Engineer: The target is large ribosomal subunit protein bL21, from candidate-phyla bacteria: MFAVIESKGFQYVVTKGQKIKIPAIIAEKGKEVEFDKVLMIKDNGKTLVGKPYVEGAKVKGIVKECGRFPKIVVFKFIRKEKYRRKRGHHQAFCEVEITSIQR

The starting antibody Fv has a heavy chain (HC) and a light chain (LC), each numbered sequentially: VH: QVQLVQSGAEVKKPGASVKVSCKASGYTSDLYVMHWVRQAPGQGLEWMGRIWSLIPHPKYAPRLQDRVTMTRDTSTSTVYMELSSLRSEDTAVYYCARSEFLTAIDYWGQGTTVTVSS VL: DVVMTQSPLSLPVTLGQPASISCKSSQSLLHFYVNDSLHWFQQRPGQSPRRLIYKISNRDSGVPDRFSGSGSGTDFTLKISRVEAEDVGVYYCMQSLNNTLTFGQGTRLEIK

In silico complex, binder last:
């Protein structure tokens, strides 16, 4: 069984036990998260296709860890370092292990 | 191996529509993304949109969204791109191009030349 | 959406010499495991495009090892260590984030 989910503009193909990284502000390891934007579910040759989402379907996961992607550092000896929106370049992620796909 | 075979060349007048087909074969997965990309003579590649093999949720490039329609026939593994209200600047080679979910395009069709002339 | 900008747009190269093509994105491509969202294609004259490099630095099957890709964030580079006559064509970078594609303008490589 697998599902296709959408989270914050990105799509993921997921199975139970799979880990995905999402662009999320998720604070704590061990927290349960729910994905209700389920585009499709395939189970033993049967396919449920959403229009655009499968009604009533839910995919659940548990946060394993969170982090940030590396910062882009610009070193210019002729420019003073000006930090306008540089924090926006540090994208947070959480790694989520998929625990259930509910149709 | 995966093959993408497109319909033949077309000549159209301004204001008409064109529908190009792309038949896929040799797949090992039911879930793939079919993109349409065009290339005007001497120009670069322009993404037109995409459709999934199993999910009826096409996405179109904003510049074309009012004129382009993408459909699929899952029974024949064929996708279609229809472009309406044709203009001379729509003269191009139209490619279908496949990717597996969340990957780069890995296979391209042979291209379909569409000529729009008055 | 993401704009991909290539430079140079025209690249005359002497046979056997190195070549380098820059691709810059208007947004960082590092946001999620997105190191794999930047790719390079070669289009030889009269042919459909062909994948060269996927996920920034992985050579596709049958691509010579003189081709290499690198970069991160917004800045990416395709290098050819020694240009051969068969390398003539147009090179495109492409981002594939969220299955929406954006190509660079293309770099036309020619032997001078």
């Amino acid at each position: 069984m697998f599902a296709v989910i959408e989270s914050k503009g990105f799509q993921y193909v997921v199975t139970k036990g799979q880990k995905i990284k999402i662009p999320a502000i998720i604070a704590e390891k061990g927290k349960e998260v729910e994905f209700d934007k389920v585009l499709m579910i395939k189970d033993n040759g049967k396919t449920l296709v959403g229009k655009p989402y499968v009604e009533g379907a839910k995919v659940k996961g548990i946060v394993k860890e969170c982090g940030r992607f590396p910062k882009i550092v610009v070193f210019k000896f002729i420019r003073k370092e000006k930090y306008r929106r540089k924090r926006g370049h540090h994208q947070a992620f959480c790694e989520v292990e998929i625990t259930s796909i509910q149709r | 191996q995966v093959q993408l075979v497109q319909s033949g060349a077309e000549v159209k007048k301004p204001g008409a529509s064109v529908k190009v087909s792309c038949k896929a074969s040799g797949y090992t997965s039911d879930l793939y993304v079919m993109h349409w990309v065009r290339q005007a003579p001497g120009q670069g590649l322009e993404w037109m949109g995409r459709i999934w093999s199993l999910i009826p949720h096409p996405k179109y490039a904003p510049r074309l969204q009012d004129r382009v329609t993408m459909t699929r026939d899952t029974s024949t593994s064929t996708v279609y791109m229809e472009l309406s209200s044709l203009r001379s600047e729509d003269t191009a080679v139209y490619y279908c191009a496949r990717s597996e979910f969340l990957t780069a395009i890995d296979y391209w069709g042979q291209g379909t030349t569409v000529t729009v002339s008055s | 959406d993401v704009v991909m900008t290539q430079s140079p747009l025209s690249l005359p190269v002497t046979l056997g010499q190195p070549a380098s093509i820059s691709c810059k994105s208007s947004q960082s491509l590092l946001h999620f495991y997105v190191n794999d969202s930047l790719h390079w294609f070669q289009q030889r004259p009269g042919q459909s495009p062909r994948r060269l490099i996927y996920k920034i630095s992985n050579r596709d099957s049958g691509v010579p090892d003189r081709f290499s890709g690198s970069g991160s964030g917004t800045d990416f580079t395709l290098k050819i260590s020694r240009v051969e006559a068969e390398d003539v064509g147009v090179y495109y970078c492409m981002q594939s984030l969220n299955n929406t594609l954006t190509f660079g303008q293309g770099t036309r490589l020619e032997i001078k």

Analyst: Every structure and binding outcome here is a computational prediction, not a measurement.

Engineer: True or false: HC Trp52Leu with HC Pro56Phe strengthens predicted binding.

Analyst: False; predicted binding gets weaker. HC Trp52 rests against target Gln11 and Leu39, and HC Pro56 against target Val49. Leucine may cover too little of the surface under the broad indole ring, but the mutant cannot be placed reliably. The starting design remains the template, the best so far, on which the next mutant is built.

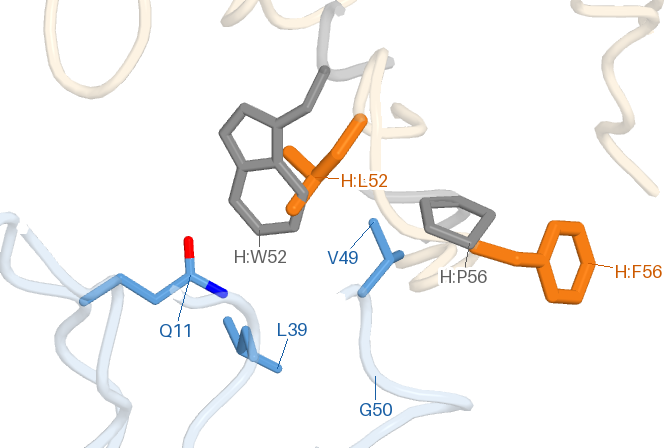
HC Trp52Leu and Pro56Phe, with old side chains gray, new ones orange, and target Gln11, Leu39, Val49 and Gly50 blue. Here and below, any dashes link polar atoms that lie close in one sampled model; the text counts only contacts that most of the models share.

Engineer: Is LC Ser28Thr with LC Leu30Arg expected to increase affinity?

Analyst: No; no change is expected. Serine and threonine both graze target Ile72, while arginine gives up only leucine's faint contact with target Phe69 and Pro70. The template stays.

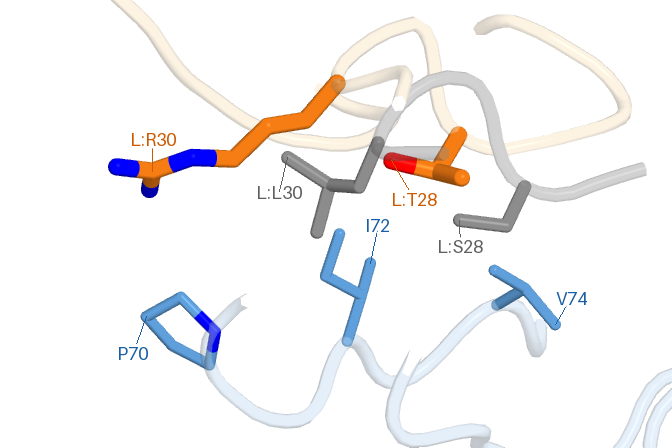
LC Ser28Thr and Leu30Arg beside target Pro70, Ile72 and Val74.

Engineer: Would HC His57Leu with LC Asn99Gln likely compromise the binder's hold?

Analyst: Unlikely; the hold is predicted to tighten. HC His57 lies against target Pro52, whereas leucine meets target Leu39, plausibly a better hydrophobic match. LC position 99 skims target Gln11 either way. Neither substitution is isolated, and both enter the template.

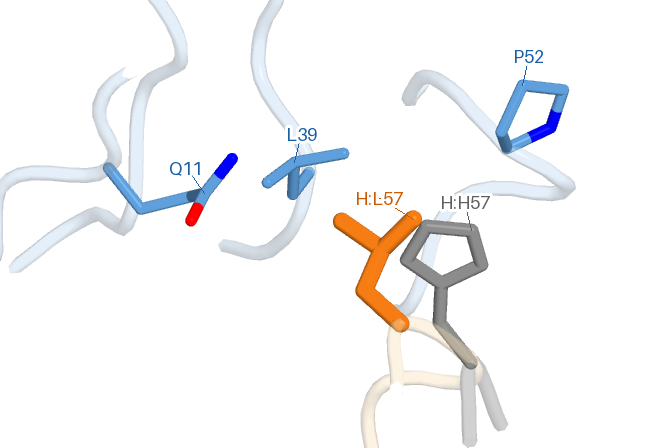
HC His57Leu with target Gln11, Leu39 and Pro52.

Engineer: True or false: HC Leu102Gln with LC Phe32Met strengthens predicted binding.

Analyst: True, predicted binding improves, though the contacts do not explain it. Neither residue at HC position 102 touches the target consistently, and LC Met32 only brushes target Phe69, where phenylalanine leans on both Lys21 and Phe69. Both substitutions carry forward.

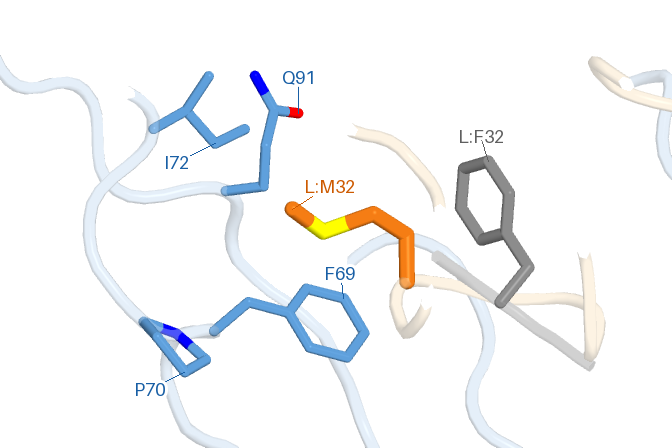
LC Phe32Met near target Phe69, Pro70, Ile72 and Gln91, with the old binder overlaid on the new pose.

Engineer: Is LC Met32Tyr expected to increase affinity?

Analyst: No; expected affinity is about the same. Tyrosine, like methionine, only grazes target Phe69, so its ring seems to add little. The template keeps methionine.

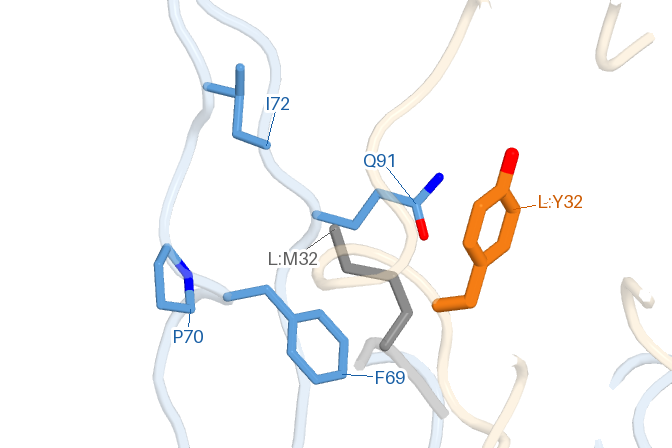
LC Met32Tyr with target Phe69, Pro70, Ile72 and Gln91.

Engineer: Would HC Leu54Phe with HC Phe101Trp likely compromise the hold?

Analyst: Yes, the modelled hold weakens. HC position 54 goes from skimming target Met40, Thr47 and Val49 to pressing on Met40, and HC Trp101 adds target Val4 to the existing Val13 contact. The extra packing does not explain the loss; perhaps the larger rings fit awkwardly. Neither is kept.

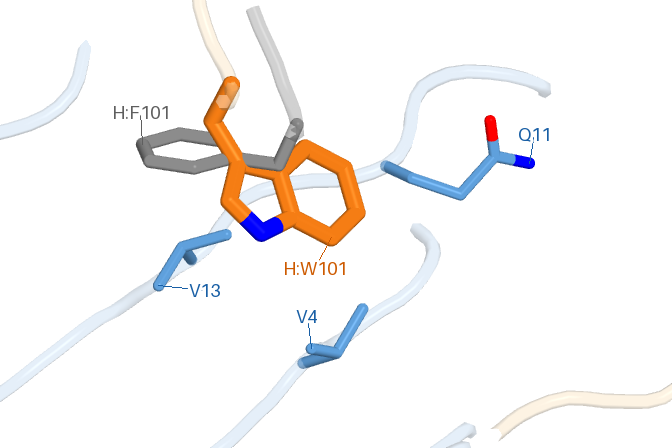
HC Phe101Trp with target Val4, Gln11 and Val13.

Engineer: True or false: LC Ser28Trp with LC Met32Gly strengthens predicted binding.

Analyst: False; predicted binding is essentially unchanged. Tryptophan trades serine's light touch on target Ile72 for packing against Pro70. Glycine grazes target Phe69, as methionine does, and also Lys21. A gain and a loss could cancel, or neither may matter. The template stands.

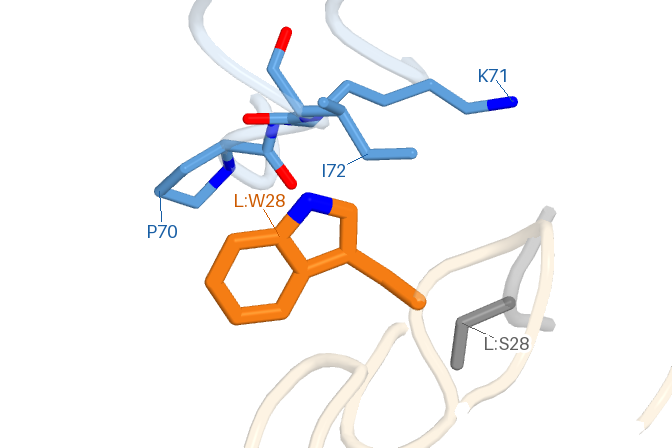
LC Ser28Trp beside target Pro70, Lys71 and Ile72.

Engineer: Is HC Leu54Glu with LC Asn98Gln expected to increase affinity?

Analyst: No; a large decrease is expected, and no dependable pose emerges. In the template, HC Leu54 brushes target Met40, Thr47 and Val49, while LC Asn98 hydrogen-bonds to the backbone of target Gly9 and rests on Phe10. A charge may suit that mostly nonpolar patch poorly, and a longer amide may overshoot the hydrogen bond. Both are dropped.

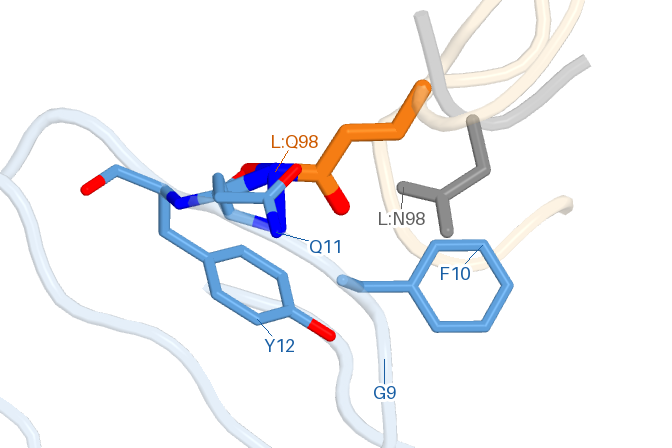
LC Asn98Gln with target Gly9, Phe10, Gln11 and Tyr12.

Engineer: Would HC Thr103Gly likely compromise the hold?

Analyst: Unlikely; the computed hold tightens. Neither residue makes lasting contact with the target, but nearby HC Phe101 gains packing against target Val4. Glycine's backbone freedom may let the third HC binding loop settle better. It joins the template.

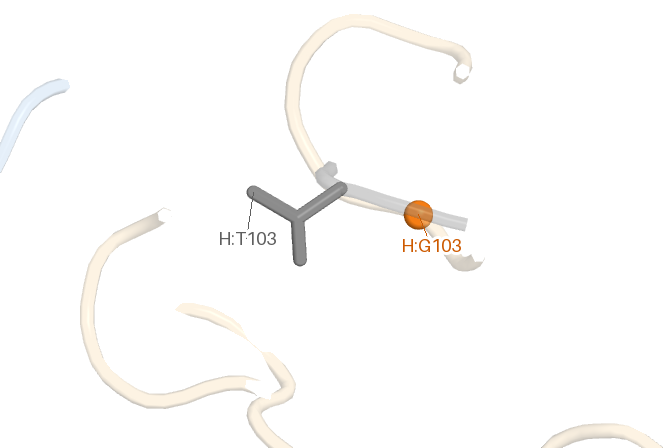
HC Thr103Gly, with no target residue close enough to draw.

Engineer: True or false: HC Pro58Ala with LC Asp36Thr strengthens predicted binding.

Analyst: False; predicted binding gets weaker. Neither position engages the target steadily, before or after. Elsewhere, LC His31 gains packing with target Phe69 and Pro70, but HC Leu54 loses it with target Met40, and LC Met32 with Phe69. That suggests altered loop shapes. The template is unchanged.

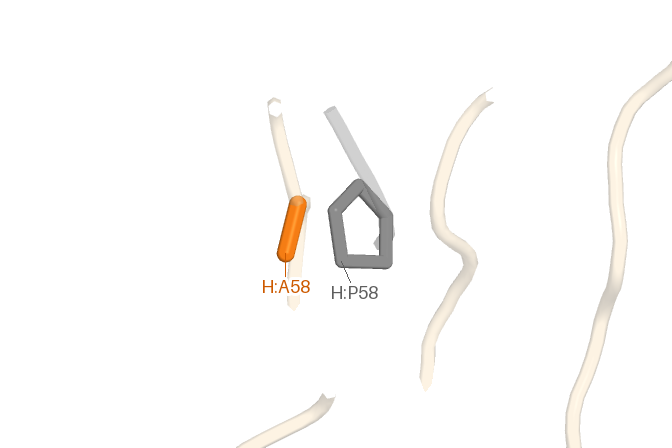
HC Pro58Ala, with no target residue near enough to show.

Engineer: Is HC Asp30Glu with HC Ile55Phe expected to increase affinity?

Analyst: No; a decrease is expected. HC Asp30 forms a salt bridge with target Lys42, which the longer glutamate scarcely touches. HC position 55 moves from target Val4 and Met40 to Leu39, Met40 and Val49, and HC Leu57 picks up Leu39 too. The new packing apparently cannot repay the losses, so neither is kept.

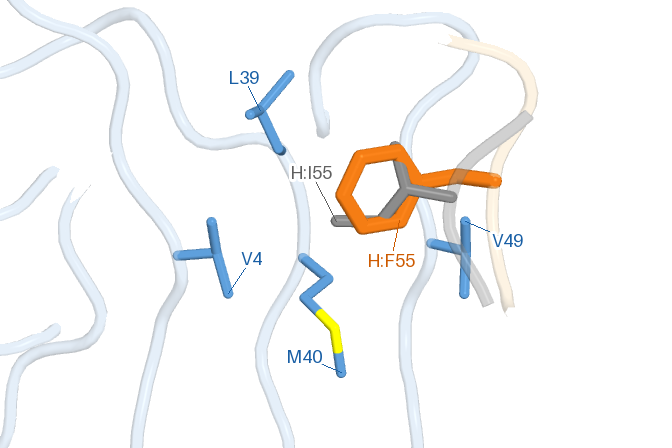
HC Ile55Phe among target Val4, Leu39, Met40 and Val49.

Engineer: Would LC Ser37Leu likely compromise the hold?

Analyst: Yes, a looser hold is predicted. Neither residue has a stable target contact, so the interface offers no explanation; leucine might crowd the antibody's own structure. Serine stays.

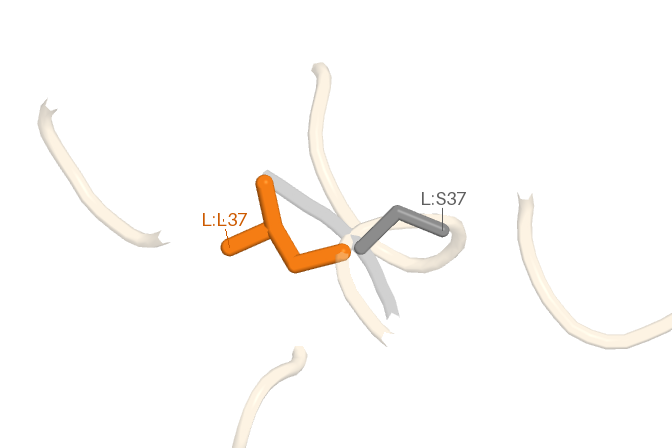
LC Ser37Leu, with no target residue within drawing range.

Engineer: True or false: HC Ile55Val with HC Phe101Tyr strengthens predicted binding.

Analyst: False; predicted binding gets far weaker, with no trustworthy placement of the mutant. In the template, HC Ile55 sits against target Val4 and Met40, and HC Phe101 against target Val4, Gln11 and Val13. Shortening one side chain could leave a gap, and adding a hydroxyl to the other could bury a polar group. Both are discarded.

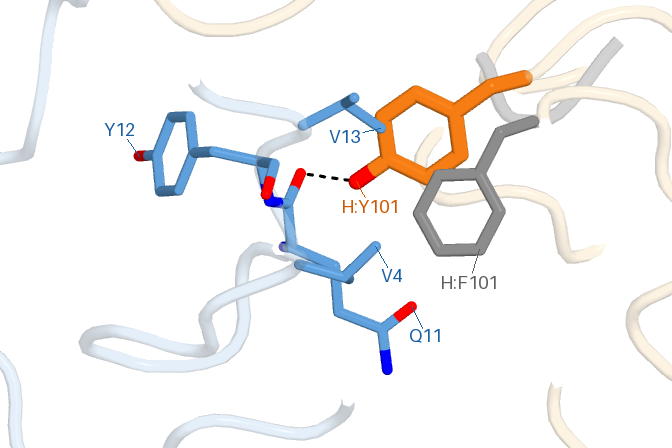
HC Phe101Tyr with target Val4, Gln11, Tyr12 and Val13.

Engineer: Is LC Tyr33Asp expected to increase affinity?

Analyst: No; a steep decrease is expected. LC Tyr33 nestles among target Phe10, Ile22, Pro23, Phe69 and Phe93 and hydrogen-bonds to the backbone of target Ala92. Aspartate merely brushes Phe69, the pose shifts, and LC Leu97 replaces LC Val34 against target Phe10. A short, charged side chain seems unable to fill this hydrophobic pocket. Tyrosine stays.

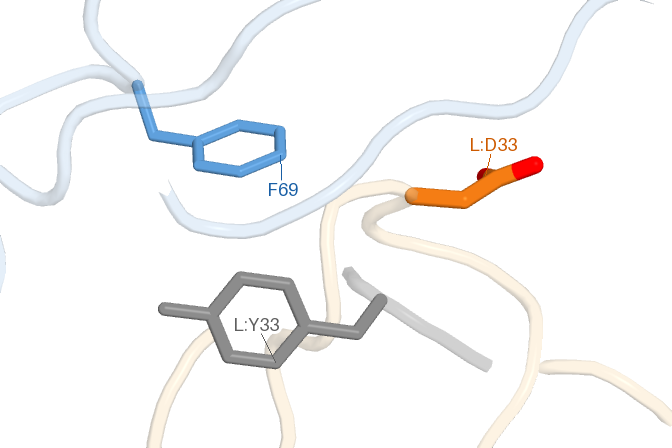
LC Tyr33Asp near target Phe69, with the old binder overlaid on the new pose.

Engineer: Would HC Gln102Leu with LC Met32Tyr likely compromise the hold?

Analyst: Yes, the predicted hold weakens greatly. In this template HC Gln102 hydrogen-bonds to the backbone of target Gln11; leucine cannot, and lies against target Tyr12 and Val13 instead. LC Tyr32 keeps methionine's contact with target Phe69, adding Pro70, Ile72, Gln91 and a hydrogen bond to the Pro70 backbone. Since LC Met32Tyr alone is neutral on an earlier template, losing glutamine is the likelier cause. Neither is adopted.

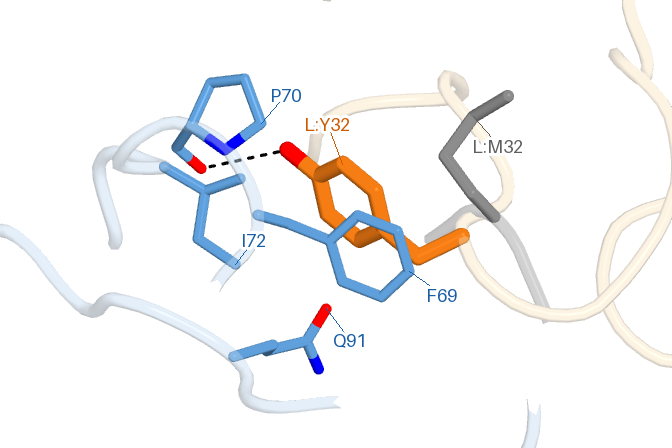
LC Met32Tyr beside target Phe69, Pro70, Ile72 and Gln91.

Engineer: True or false: HC Val33Leu with HC Phe101Pro strengthens predicted binding.

Analyst: True, predicted binding improves. HC position 33 has no persistent target contact either way. Proline retains target Val13 but gives up phenylalanine's contacts with Val4 and Gln11. Meanwhile HC Trp52 gains packing on Val4 and a hydrogen bond to Gln11, leaving target Leu39 to HC Leu57. The pair may help the tryptophan reseat, and both enter the template.

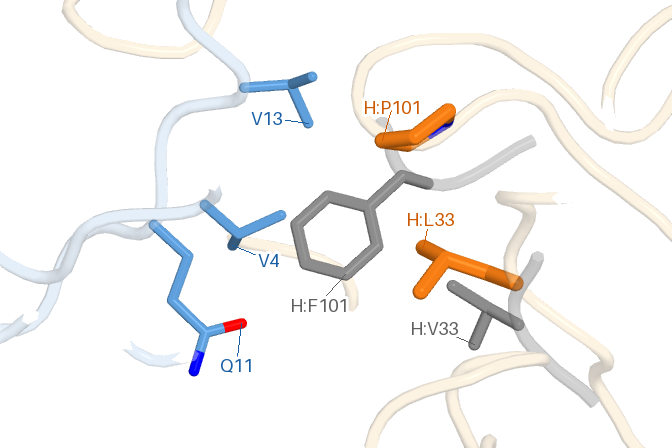
HC Val33Leu and Phe101Pro with target Val4, Gln11 and Val13.

Engineer: On this template, is HC Gln102Leu with LC Met32Tyr expected to increase affinity?

Analyst: No; a large decrease is again expected. Leucine only grazes target Gln11, forfeiting the backbone hydrogen bond. LC position 32 swings from target Phe69 to Phe10, and LC Val34 loses target Phe10 and Tyr12, perhaps displaced by the tyrosine. Either substitution could contribute, and the template stands.

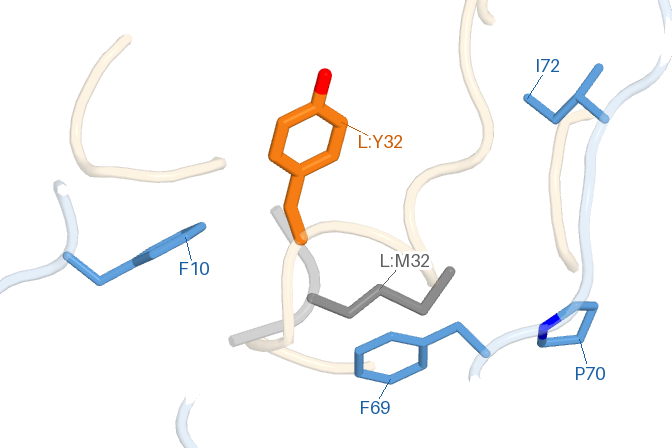
LC Met32Tyr with target Phe10, Phe69, Pro70 and Ile72.

Engineer: Would HC Ile55Ala with LC Gln27Met likely compromise the hold?

Analyst: Yes, the modelled hold is far weaker. Alanine loses isoleucine's packing against target Val4 and Met40, and methionine loses glutamine's faint touch on target Val73. HC Trp52 also stops packing against target Gln11, and LC Asn98 loses its hydrogen bond to target Gly9. A hydrophobic gap may loosen the wider interface, though the substitutions are not separated. Neither is kept.

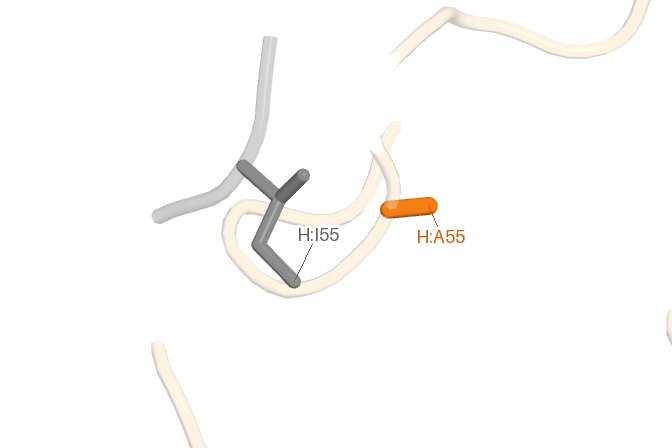
HC Ile55Ala, with the old binder overlaid on the new pose and no target residue close enough to draw.

Engineer: Which design is best overall?

Analyst: The template carrying HC Val33Leu, His57Leu, Phe101Pro, Leu102Gln and Thr103Gly, plus LC Phe32Met and Asn99Gln. It is predicted to bind far better than the start, with moderate confidence in its interface. Its sequence is: VH: QVQLVQSGAEVKKPGASVKVSCKASGYTSDLYLMHWVRQAPGQGLEWMGRIWSLIPLPKYAPRLQDRVTMTRDTSTSTVYMELSSLRSEDTAVYYCARSEPQGAIDYWGQGTTVTVSS VL: DVVMTQSPLSLPVTLGQPASISCKSSQSLLHMYVNDSLHWFQQRPGQSPRRLIYKISNRDSGVPDRFSGSGSGTDFTLKISRVEAEDVGVYYCMQSLNQTLTFGQGTRLEIK

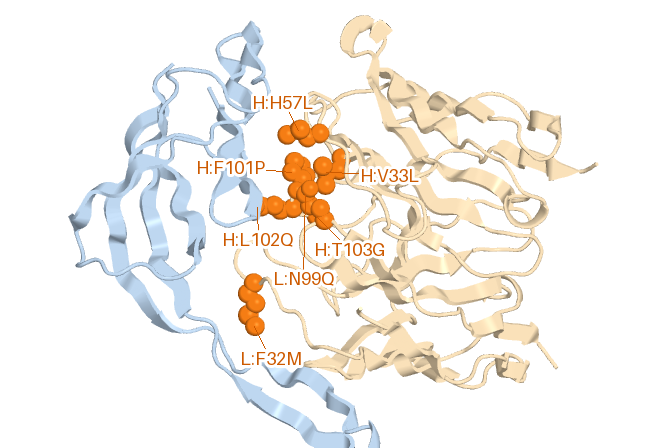
The whole final complex, with the target pale blue, the binder pale orange, and side chains that differ from the start as orange spheres.

Engineer: What does this target want from a binder?

Analyst: The predictions favor hydrophobic cover on two patches. One, around target Phe10, Ile22, Pro23, Phe69 and Phe93, takes the aromatic ring of LC Tyr33, flanked by LC His31, Met32 and Val34. The other, around target Val4, Val13, Leu39 and Met40, takes HC Trp52, the aliphatic HC Leu54, Ile55 and Leu57, and a compact HC Pro101.

They also favor well-placed polar groups: HC Asp30 for target Lys42, and the amides of HC Gln102 and LC Asn98 for the backbones of target Gln11 and Gly9. LC Ser26 and Ser28 pair with target Phe75 and Val73 backbone to backbone. Away from direct contact, small residues are preferred at HC position 103 and LC position 37.

The clearest thing to avoid is aspartate in place of LC Tyr33. Paired substitutions also warn, less directly, against resizing HC Ile55, enlarging HC position 101, putting a charge at HC position 54, or lengthening or removing the polar partners. Extra contacts alone do not ensure better predicted binding.